Designing a minibinder against arsenate reductase

The target is an arsenate reductase from Actinomycetes, or possibly one domain of it. The site is a patch of beta strands with an adjoining loop and helix, where small and hydrophobic side chains lie among charged ones.

Target sequence: MATDATPPWGPESCSLPTGEQPARVAEFDRLFADSVLRSARLSATRLDLVLPSAAEATARDLADREAGCCSFFTFDFAGAGTDVVMSISVPQAQVEVLDALTDRVDAVLAGRAPS

Starting minibinder, 67 residues: PPLTEEEARRLFEEYVEEAGVDVSEEEMERIVELSVRGYNDGRVRVPPLDEDGAKFLFERALEEIRQ

Co-folded model of the target and the binder:
Amino acid sequence: MATDATPPWGPESCSLPTGEQPARVAEFDRLFADSVLRSARLSATRLDLVLPSAAEATARDLADREAGCCSFFTFDFAGAGTDVVMSISVPQAQVEVLDALTDRVDAVLAGRAPS
Amino acid sequence: PPLTEEEARRLFEEYVEEAGVDVSEEEMERIVELSVRGYNDGRVRVPPLDEDGAKFLFERALEEIRQ
């Protein structure tokens, strides 16, 4: 199956060189597929994800690199016992970007594996 | 199937007792309402709705109330 989809937060809103954007999207997809346990879309501009603590270092590294490239994202992390909560926020103008990210997380949580 | 307020209240009362979380009766009623709406609308996803899922659902509603 072809997987050549351009994410909405990619080339239009990000200073990352075009050749690196597909690899960055794949890193987010891999993080979600491997690690996301629960989610809450708290508002149009905020999405919270629960990850196991083992995934925290990977998630923080990716968030730092993404924030350096795409300044509209804000990432926060809060410990929660054996888990971590990763909070992803965007300005109102970027709600559609967060919608797309939410859809990717929702697909993972629906329990379907890509074939 | 949809989460009911009775089911949510039972889960949250168990969590609060186990974790020693201090919430008022008024806060509990608001948490139940927000949580049931968020769960049934798909805004909060906790598969499955076990003890850890109930904790997450509760805490997200509590944060919203105490903003």
């Amino acid at each position: 199956m072809a997987t050549d989809a351009t994410p909405p937060w990619g080339p239009e809103s990000c200073s990352l060189p075009t050749g690196e954007q597909p690899a960055r999207v794949a890193e987010f997809d891999r993080l979600f597929a491997d690690s996301v346990l629960r989610s809450a879309r708290l508002s149009a501009t905020r999405l919270d994800l629960v990850l196991p603590s083992a995934a925290e270092a990977t998630a923080r590294d990716l968030a730092d690199r993404e924030a350096g490239c795409c300044s509209f994202f804000t990432f926060d992390f809060a410990g929660a016992g054996t888990d971590v909560v990763m909070s992803i926020s965007v300005p109102q103008a970027q709600v559609e970007v967060l919608d797309a990210l939410t859809d990717r997380v929702d697909a993972v949580l629906a329990g379907r594996a890509p074939s | 199937p949809p989460l009911t307020e009775e089911e949510a209240r039972r889960l949250f009362e168990e969590y609060v007792e186990e974790a020693g979380v201090d919430v008022s009766e008024e806060e509990m009623e608001r948490i139940v309402e927000l949580s049931v709406r968020g769960y049934n609308d798909g805004r909060v996803r906790v598969p499955p709705l076990d003890e850890d899922g109930a904790k997450f659902l509760f805490e997200r509603a509590l944060e919203e109330i105490r903003q």

On the target, the strands supply Leu37 to Ala40, Arg46, Asp48, Val50, Val85 and Ser87, the loop Arg41 to Ser43, and the helix Asp106 and Leu109. All structures and outcomes here are computed predictions, and none has been measured. Each mutant is made from the best design so far, the incumbent, and compared with it.

1. What does F56V do in the binder's third helix, where Phe56 rests against target Arg38, Ser39, Ala40 and Val50? Predicted affinity decreases sharply, and the starting design stays. The mutant has no reliable bound arrangement from which to read new contacts. Valine is probably too short to cover the strand surface that the ring spans.

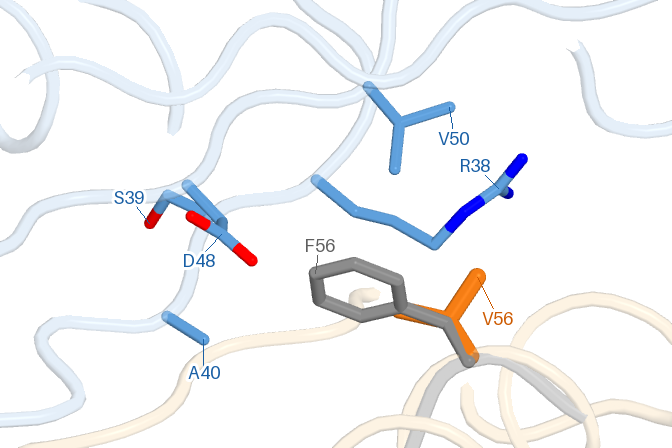
F56V laid onto the incumbent's pose, with the old side chain gray, the new one orange, and target Arg38, Ser39, Ala40, Asp48 and Val50 blue. Here and below, any dashes link polar atoms that lie close in one sampled model; some don't hold up in repeat predictions, and the text doesn't count them.

2. How does F56R fare, putting a long, charged side chain where the ring meets that same patch? It is predicted to weaken binding greatly and is dropped. The binder cannot be placed with confidence. Arginine has reach, but it likely substitutes poorly for a nonpolar ring, and it brings positive charge toward target Arg38.

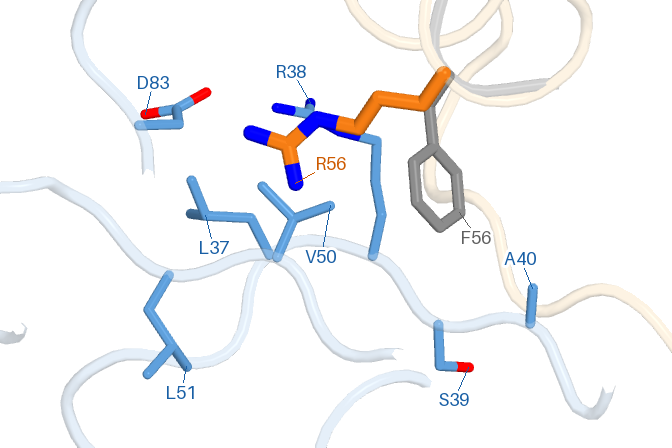
F56R laid onto the incumbent's pose, near target Arg38, Ser39, Ala40 and Val50.

3. What follows from R60L, given that Arg60 in the binder's third helix touches target Ala40 and Leu42 and forms a salt bridge with Asp48? Predicted affinity is far lower, so arginine stays. No dependable complex emerges. One possibility is that the shorter, branched leucine cannot lie along this surface as a long, flexible side chain does.

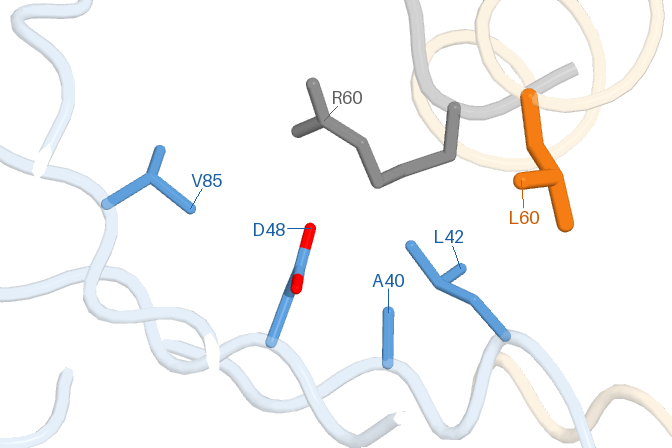
R60L beside target Ala40, Leu42, Asp48 and Val85.

4. What about R45H in the binder's loop, where Arg45 pairs backbones with target Ser39, lies against Asp106 and Leu109, and forms a salt bridge with Asp106? The substitution is predicted to improve binding, and the mutant becomes the incumbent. His45 keeps the pairing and packing, and a hydrogen bond to Asp106 replaces the salt bridge. Elsewhere, binder Leu34 meets target Leu42 as binder Arg60 leaves it, and binder Arg43 settles against target Arg41 despite their like charges. The compact histidine may let the loop seat better while still giving the aspartate a partner.

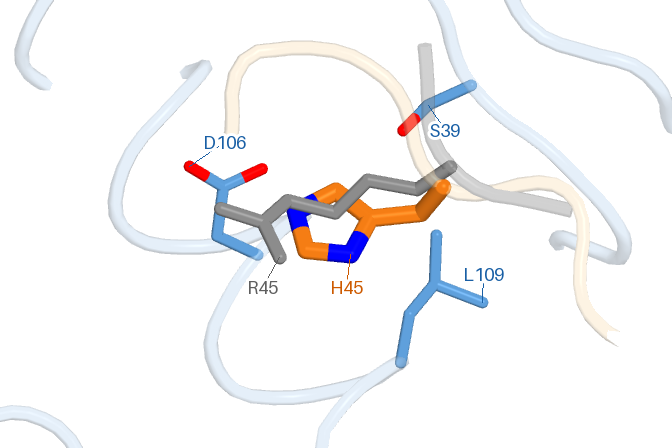
R45H beside target Ser39, Asp106 and Leu109.

5. What happens with E64V, when Glu64 in the binder's third helix only grazes target Ser43 and Arg46? Predicted affinity decreases steeply, and the mutant is set aside. Its position on the target is uncertain, and such light contacts do not explain so large a loss. Glutamate may matter for its attraction to Arg46, or valine may suit the helix poorly.

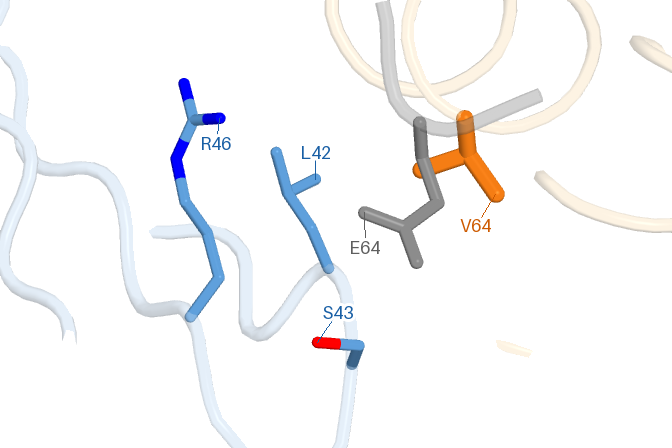
E64V beside target Leu42, Ser43 and Arg46.

6. How does G38A affect the design, adding a methyl group where Gly38 in the binder's second helix just brushes target Leu42? It is predicted to strengthen binding greatly, making G38A+R45H the incumbent. Ala38 still hardly reaches Leu42, but binder Arg43 gains a hydrogen bond to the backbone of target Arg41, and their charges are no longer close. Alanine favors helices more than glycine does, so the benefit may come indirectly from a steadier helix.

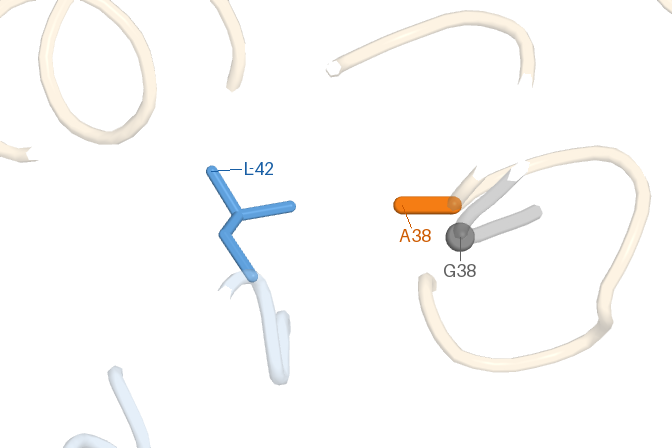
G38A beside target Leu42.

7. What comes of P47L in the binder's loop, where Pro47 touches target Leu109 in the starting design but has no consistent partner in the incumbent? Predicted affinity is essentially unchanged, and proline is retained. Leu47 finds no lasting contact either. Binder Arg43 trades its added hydrogen bond to target Arg41 for packing against Thr102 and salt bridges with Asp103 and Asp106, changes that may offset one another.

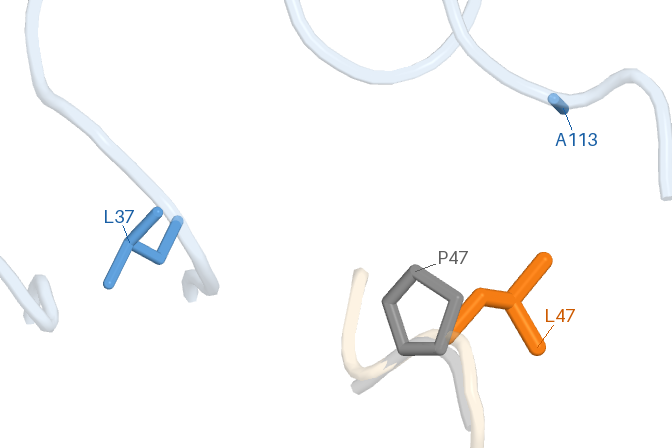
P47L with target Leu37 and Ala113.

8. What does V46D do, placing an acid where the binder's loop residue Val46 leans on target Arg38? It is predicted to impair binding and is not kept. Asp46 maintains the contact and adds a salt bridge to Arg38, but binder Val44 loses its packing against target Ala40. The new ion pair may not repay the cost of stripping water from aspartate, and valine probably better supports an extended loop.

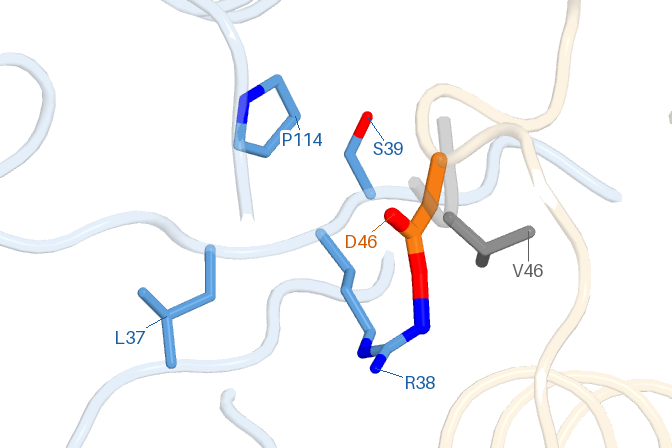
V46D beside target Leu37, Arg38, Ser39 and Pro114.

9. How does F56E fare, now that binder Phe56 covers target Asp48 and Val85 as well as Arg38, Ser39, Ala40 and Val50? Predicted affinity is much lower, and the incumbent stands. No trustworthy placement is found. Glutamate could in principle pair with Arg38, but it would likely bury a charge against the valines and close to Asp48.

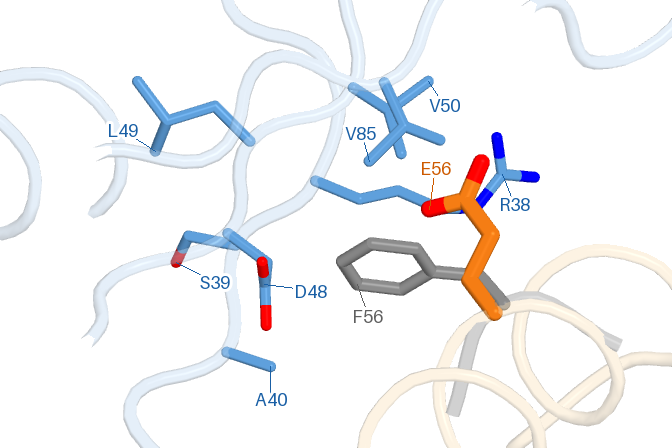
F56E laid onto the incumbent's pose, near target Arg38, Ala40, Asp48, Val50 and Val85.

10. What is the effect of R43L, when the binder's loop residue Arg43 pairs backbones with target Arg41, lies against it and makes a further hydrogen bond to its backbone? Predicted affinity decreases, so arginine remains. Leu43 preserves only the backbone pairing. The arginine side chain appears to help fasten the loop, through a hydrogen bond that leucine cannot donate.

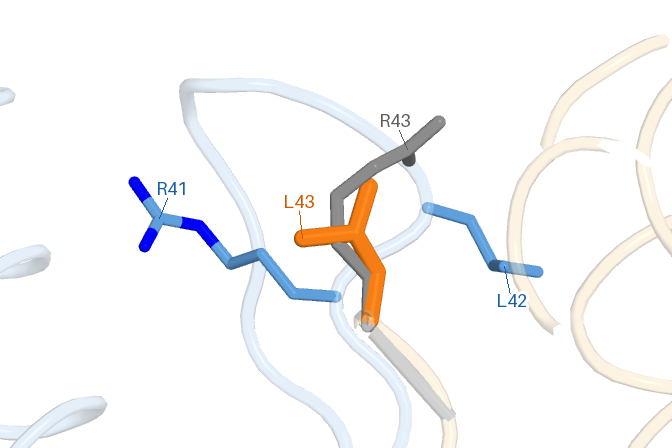
R43L beside target Arg41 and Leu42.

11. What happens when D50Q neutralizes Asp50, a binder loop residue that forms a salt bridge with target Arg38? The substitution is predicted to weaken binding severely and is discarded. Gln50 has no regular partner, binder Val46 comes off target Arg38, and binder Phe56 comes off Ala40. Binder Arg43 also gives up its side-chain hydrogen bond to target Arg41 and turns to Thr102, Asp103 and Asp106. The lost salt bridge probably helps hold the neighboring packing in place.

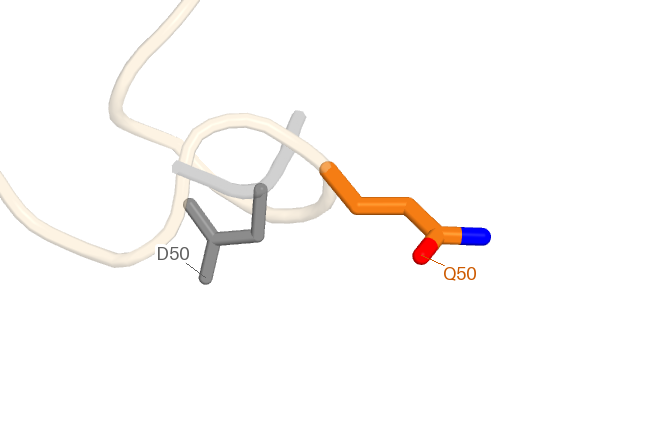
D50Q with the old binder laid onto the new pose and no target residue near enough to draw.

12. What does L34K bring to the binder's second helix, where Leu34 nestles against target Leu42? Predicted affinity is far lower, and leucine stays. Lys34 makes a hydrogen bond to the backbone of Leu42 but loses the packing. A polar bond that competes with water is likely poor compensation for contact between two hydrophobic side chains.

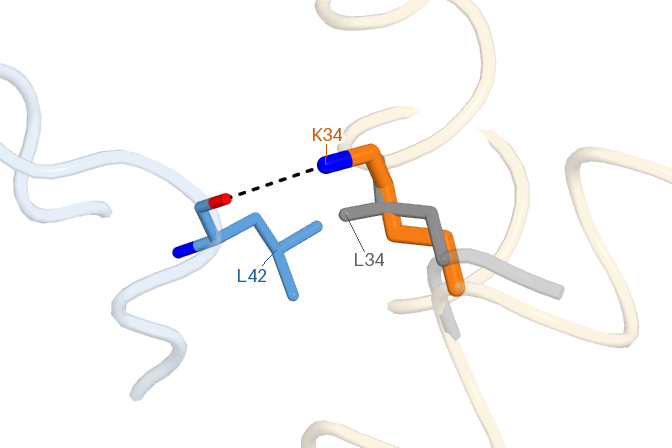
L34K beside target Leu42.

13. How does R60L behave in this incumbent, where binder Arg60 contacts target Asp48 and Val85, forms a salt bridge with Asp48, and hydrogen-bonds through its backbone to the like-charged Arg46? It is again predicted to impair binding heavily and is rejected. Leu60 retains only packing against Asp48, and target Arg46 switches its salt bridge from binder Glu64 to Glu63. Leucine's branched shape may shift how this end of the helix sits.

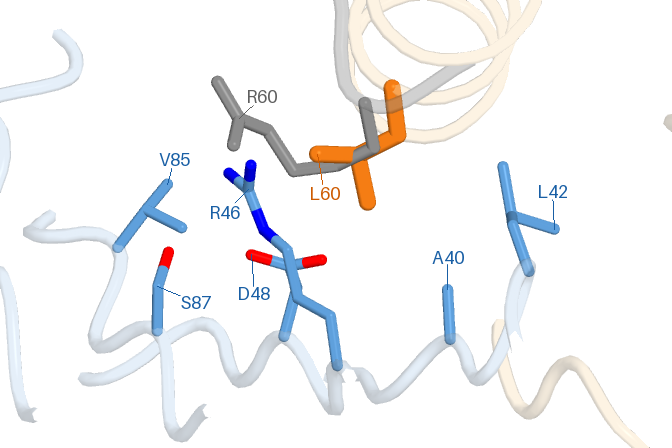
R60L among target Ala40, Leu42, Arg46, Asp48, Val85 and Ser87.

14. What results from P1S at the binder's amino terminus, where Pro1 has no persistent contact with the target? Predicted affinity increases, and P1S+G38A+R45H becomes the incumbent. Ser1 has no stable partner either, and no contact is gained or lost elsewhere, so the interface does not explain the gain.

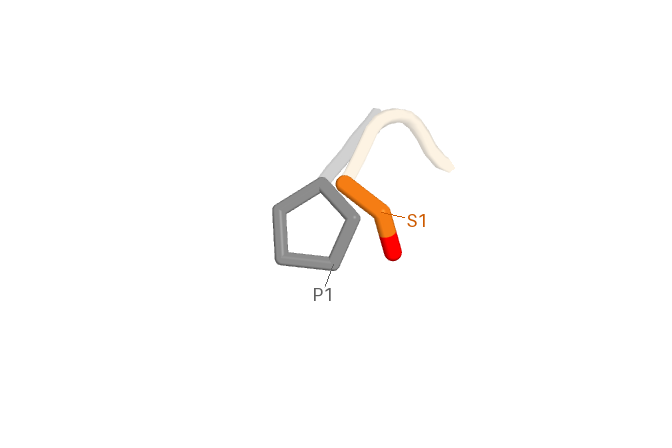
P1S, with no target residue near enough to draw.

15. What does V46D do with Ser1 in place and binder Val46 still resting on target Arg38? Once more predicted affinity is lower, and valine is kept. Asp46 again touches Arg38 and forms a salt bridge with it, this time with no loss at binder Val44. That suggests the cost lies in the aspartate itself, perhaps in its partial burial or its backbone preferences.

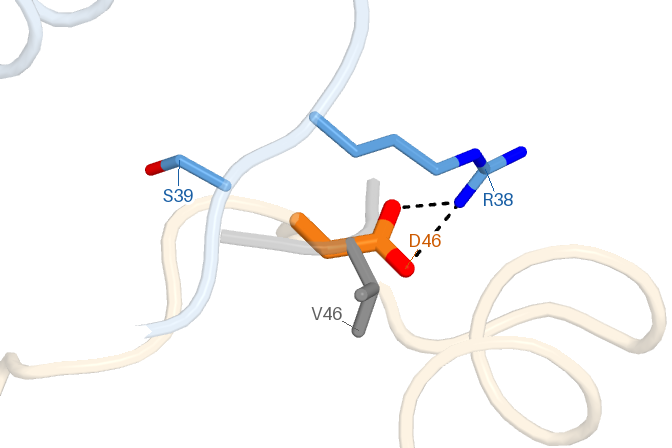
V46D beside target Arg38 and Ser39.

16. What follows when G replaces the ring in F56G, at the binder position spanning target Arg38 to Ala40, Asp48, Val50 and Val85? A large decrease in predicted affinity leaves the incumbent in place. The mutant has no convincing docked arrangement. Glycine presumably leaves the patch uncovered and may also loosen the third helix.

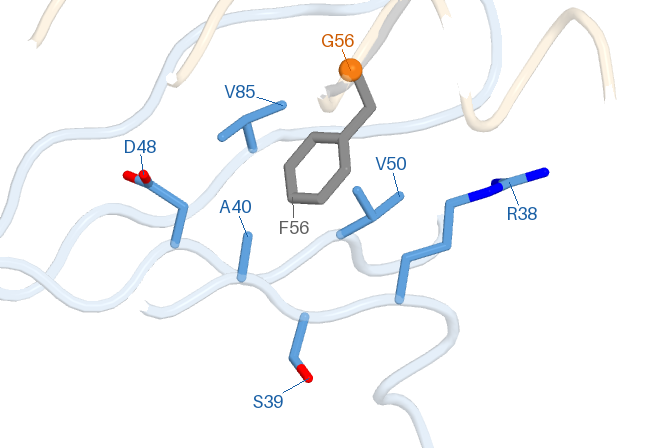
F56G laid onto the incumbent's pose, near target Arg38, Ser39, Ala40, Asp48, Val50 and Val85.

17. How does R60M compare, given binder Arg60's packing and salt bridge with target Asp48 and its backbone hydrogen bond to Arg46? Predicted affinity is about the same, and the incumbent keeps arginine. Met60 preserves the hydrogen bond and lies against target Asp48 and Val85, while both the salt bridge and the like-charge pairing with Arg46 disappear. Set beside leucine, this suggests that a long, unbranched side chain matters more here than charge.

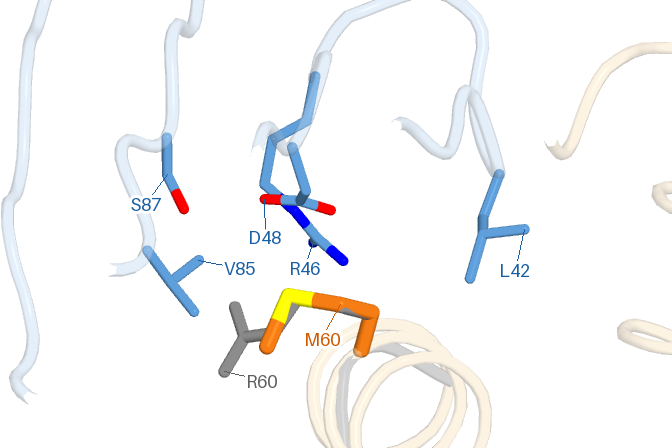
R60M among target Leu42, Arg46, Asp48, Val85 and Ser87.

18. What does F56R do in the present incumbent, whose Phe56 still covers target Arg38 to Ala40, Asp48, Val50 and Val85? It is predicted to weaken binding drastically and is not adopted. As before, the complex cannot be modelled reliably. Even with Asp48 available as a partner, a charged side chain seems unable to stand in for the ring.

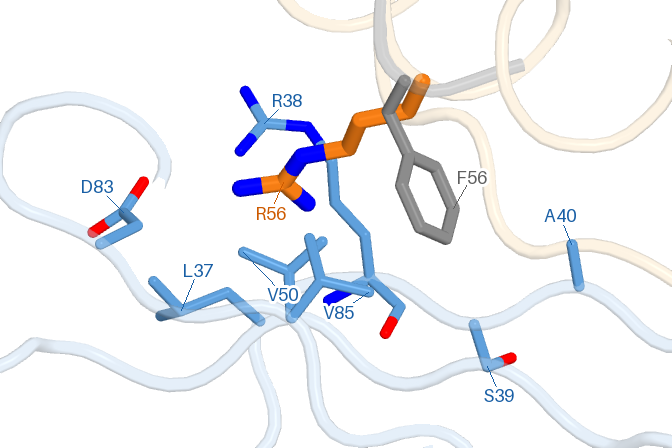
F56R laid onto the incumbent's pose, near target Arg38, Ser39, Ala40, Val50 and Val85.

The best design overall is P1S+G38A+R45H. Its predicted affinity is far higher than that of the starting design, and its interface is modelled with confidence.

Final sequence: SPLTEEEARRLFEEYVEEAGVDVSEEEMERIVELSVRAYNDGRVHVPPLDEDGAKFLFERALEEIRQ

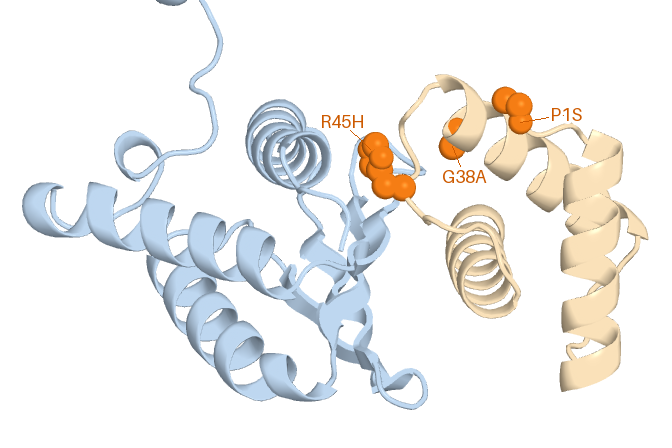
The whole final complex, with the target pale blue, the binder pale orange and the side chains that differ from the start as orange spheres.

The predictions favor a binder that covers the target's strands with a large nonpolar side chain. Phenylalanine fills that role at binder position 56, where valine, glycine, glutamate and arginine all cost a great deal. Nearby, position 60 appears to need length and flexibility over target Asp48, accepting arginine or methionine but not leucine. Glutamate is preferred to valine at position 64 and pairs with target Arg46 in the final design. In the binder's second helix, the preferences are hydrophobic Leu34 against target Leu42 and alanine over glycine at position 38.

The binder's loop carries the rest of the interface, pairing its backbone with target Ser39 and Arg41. Here the predictions favor binder Arg43 for its extra hydrogen bond, His45 facing target Asp106 and Leu109, and nonpolar Val46 together with acidic Asp50 at target Arg38. Away from these contacts, they favor serine at position 1 for no evident reason. They argue against shrinking Phe56, neutralizing Asp50, or putting a charge in place of the binder's hydrophobic contacts at positions 34, 46 and 56, even when doing so creates a new salt bridge or hydrogen bond.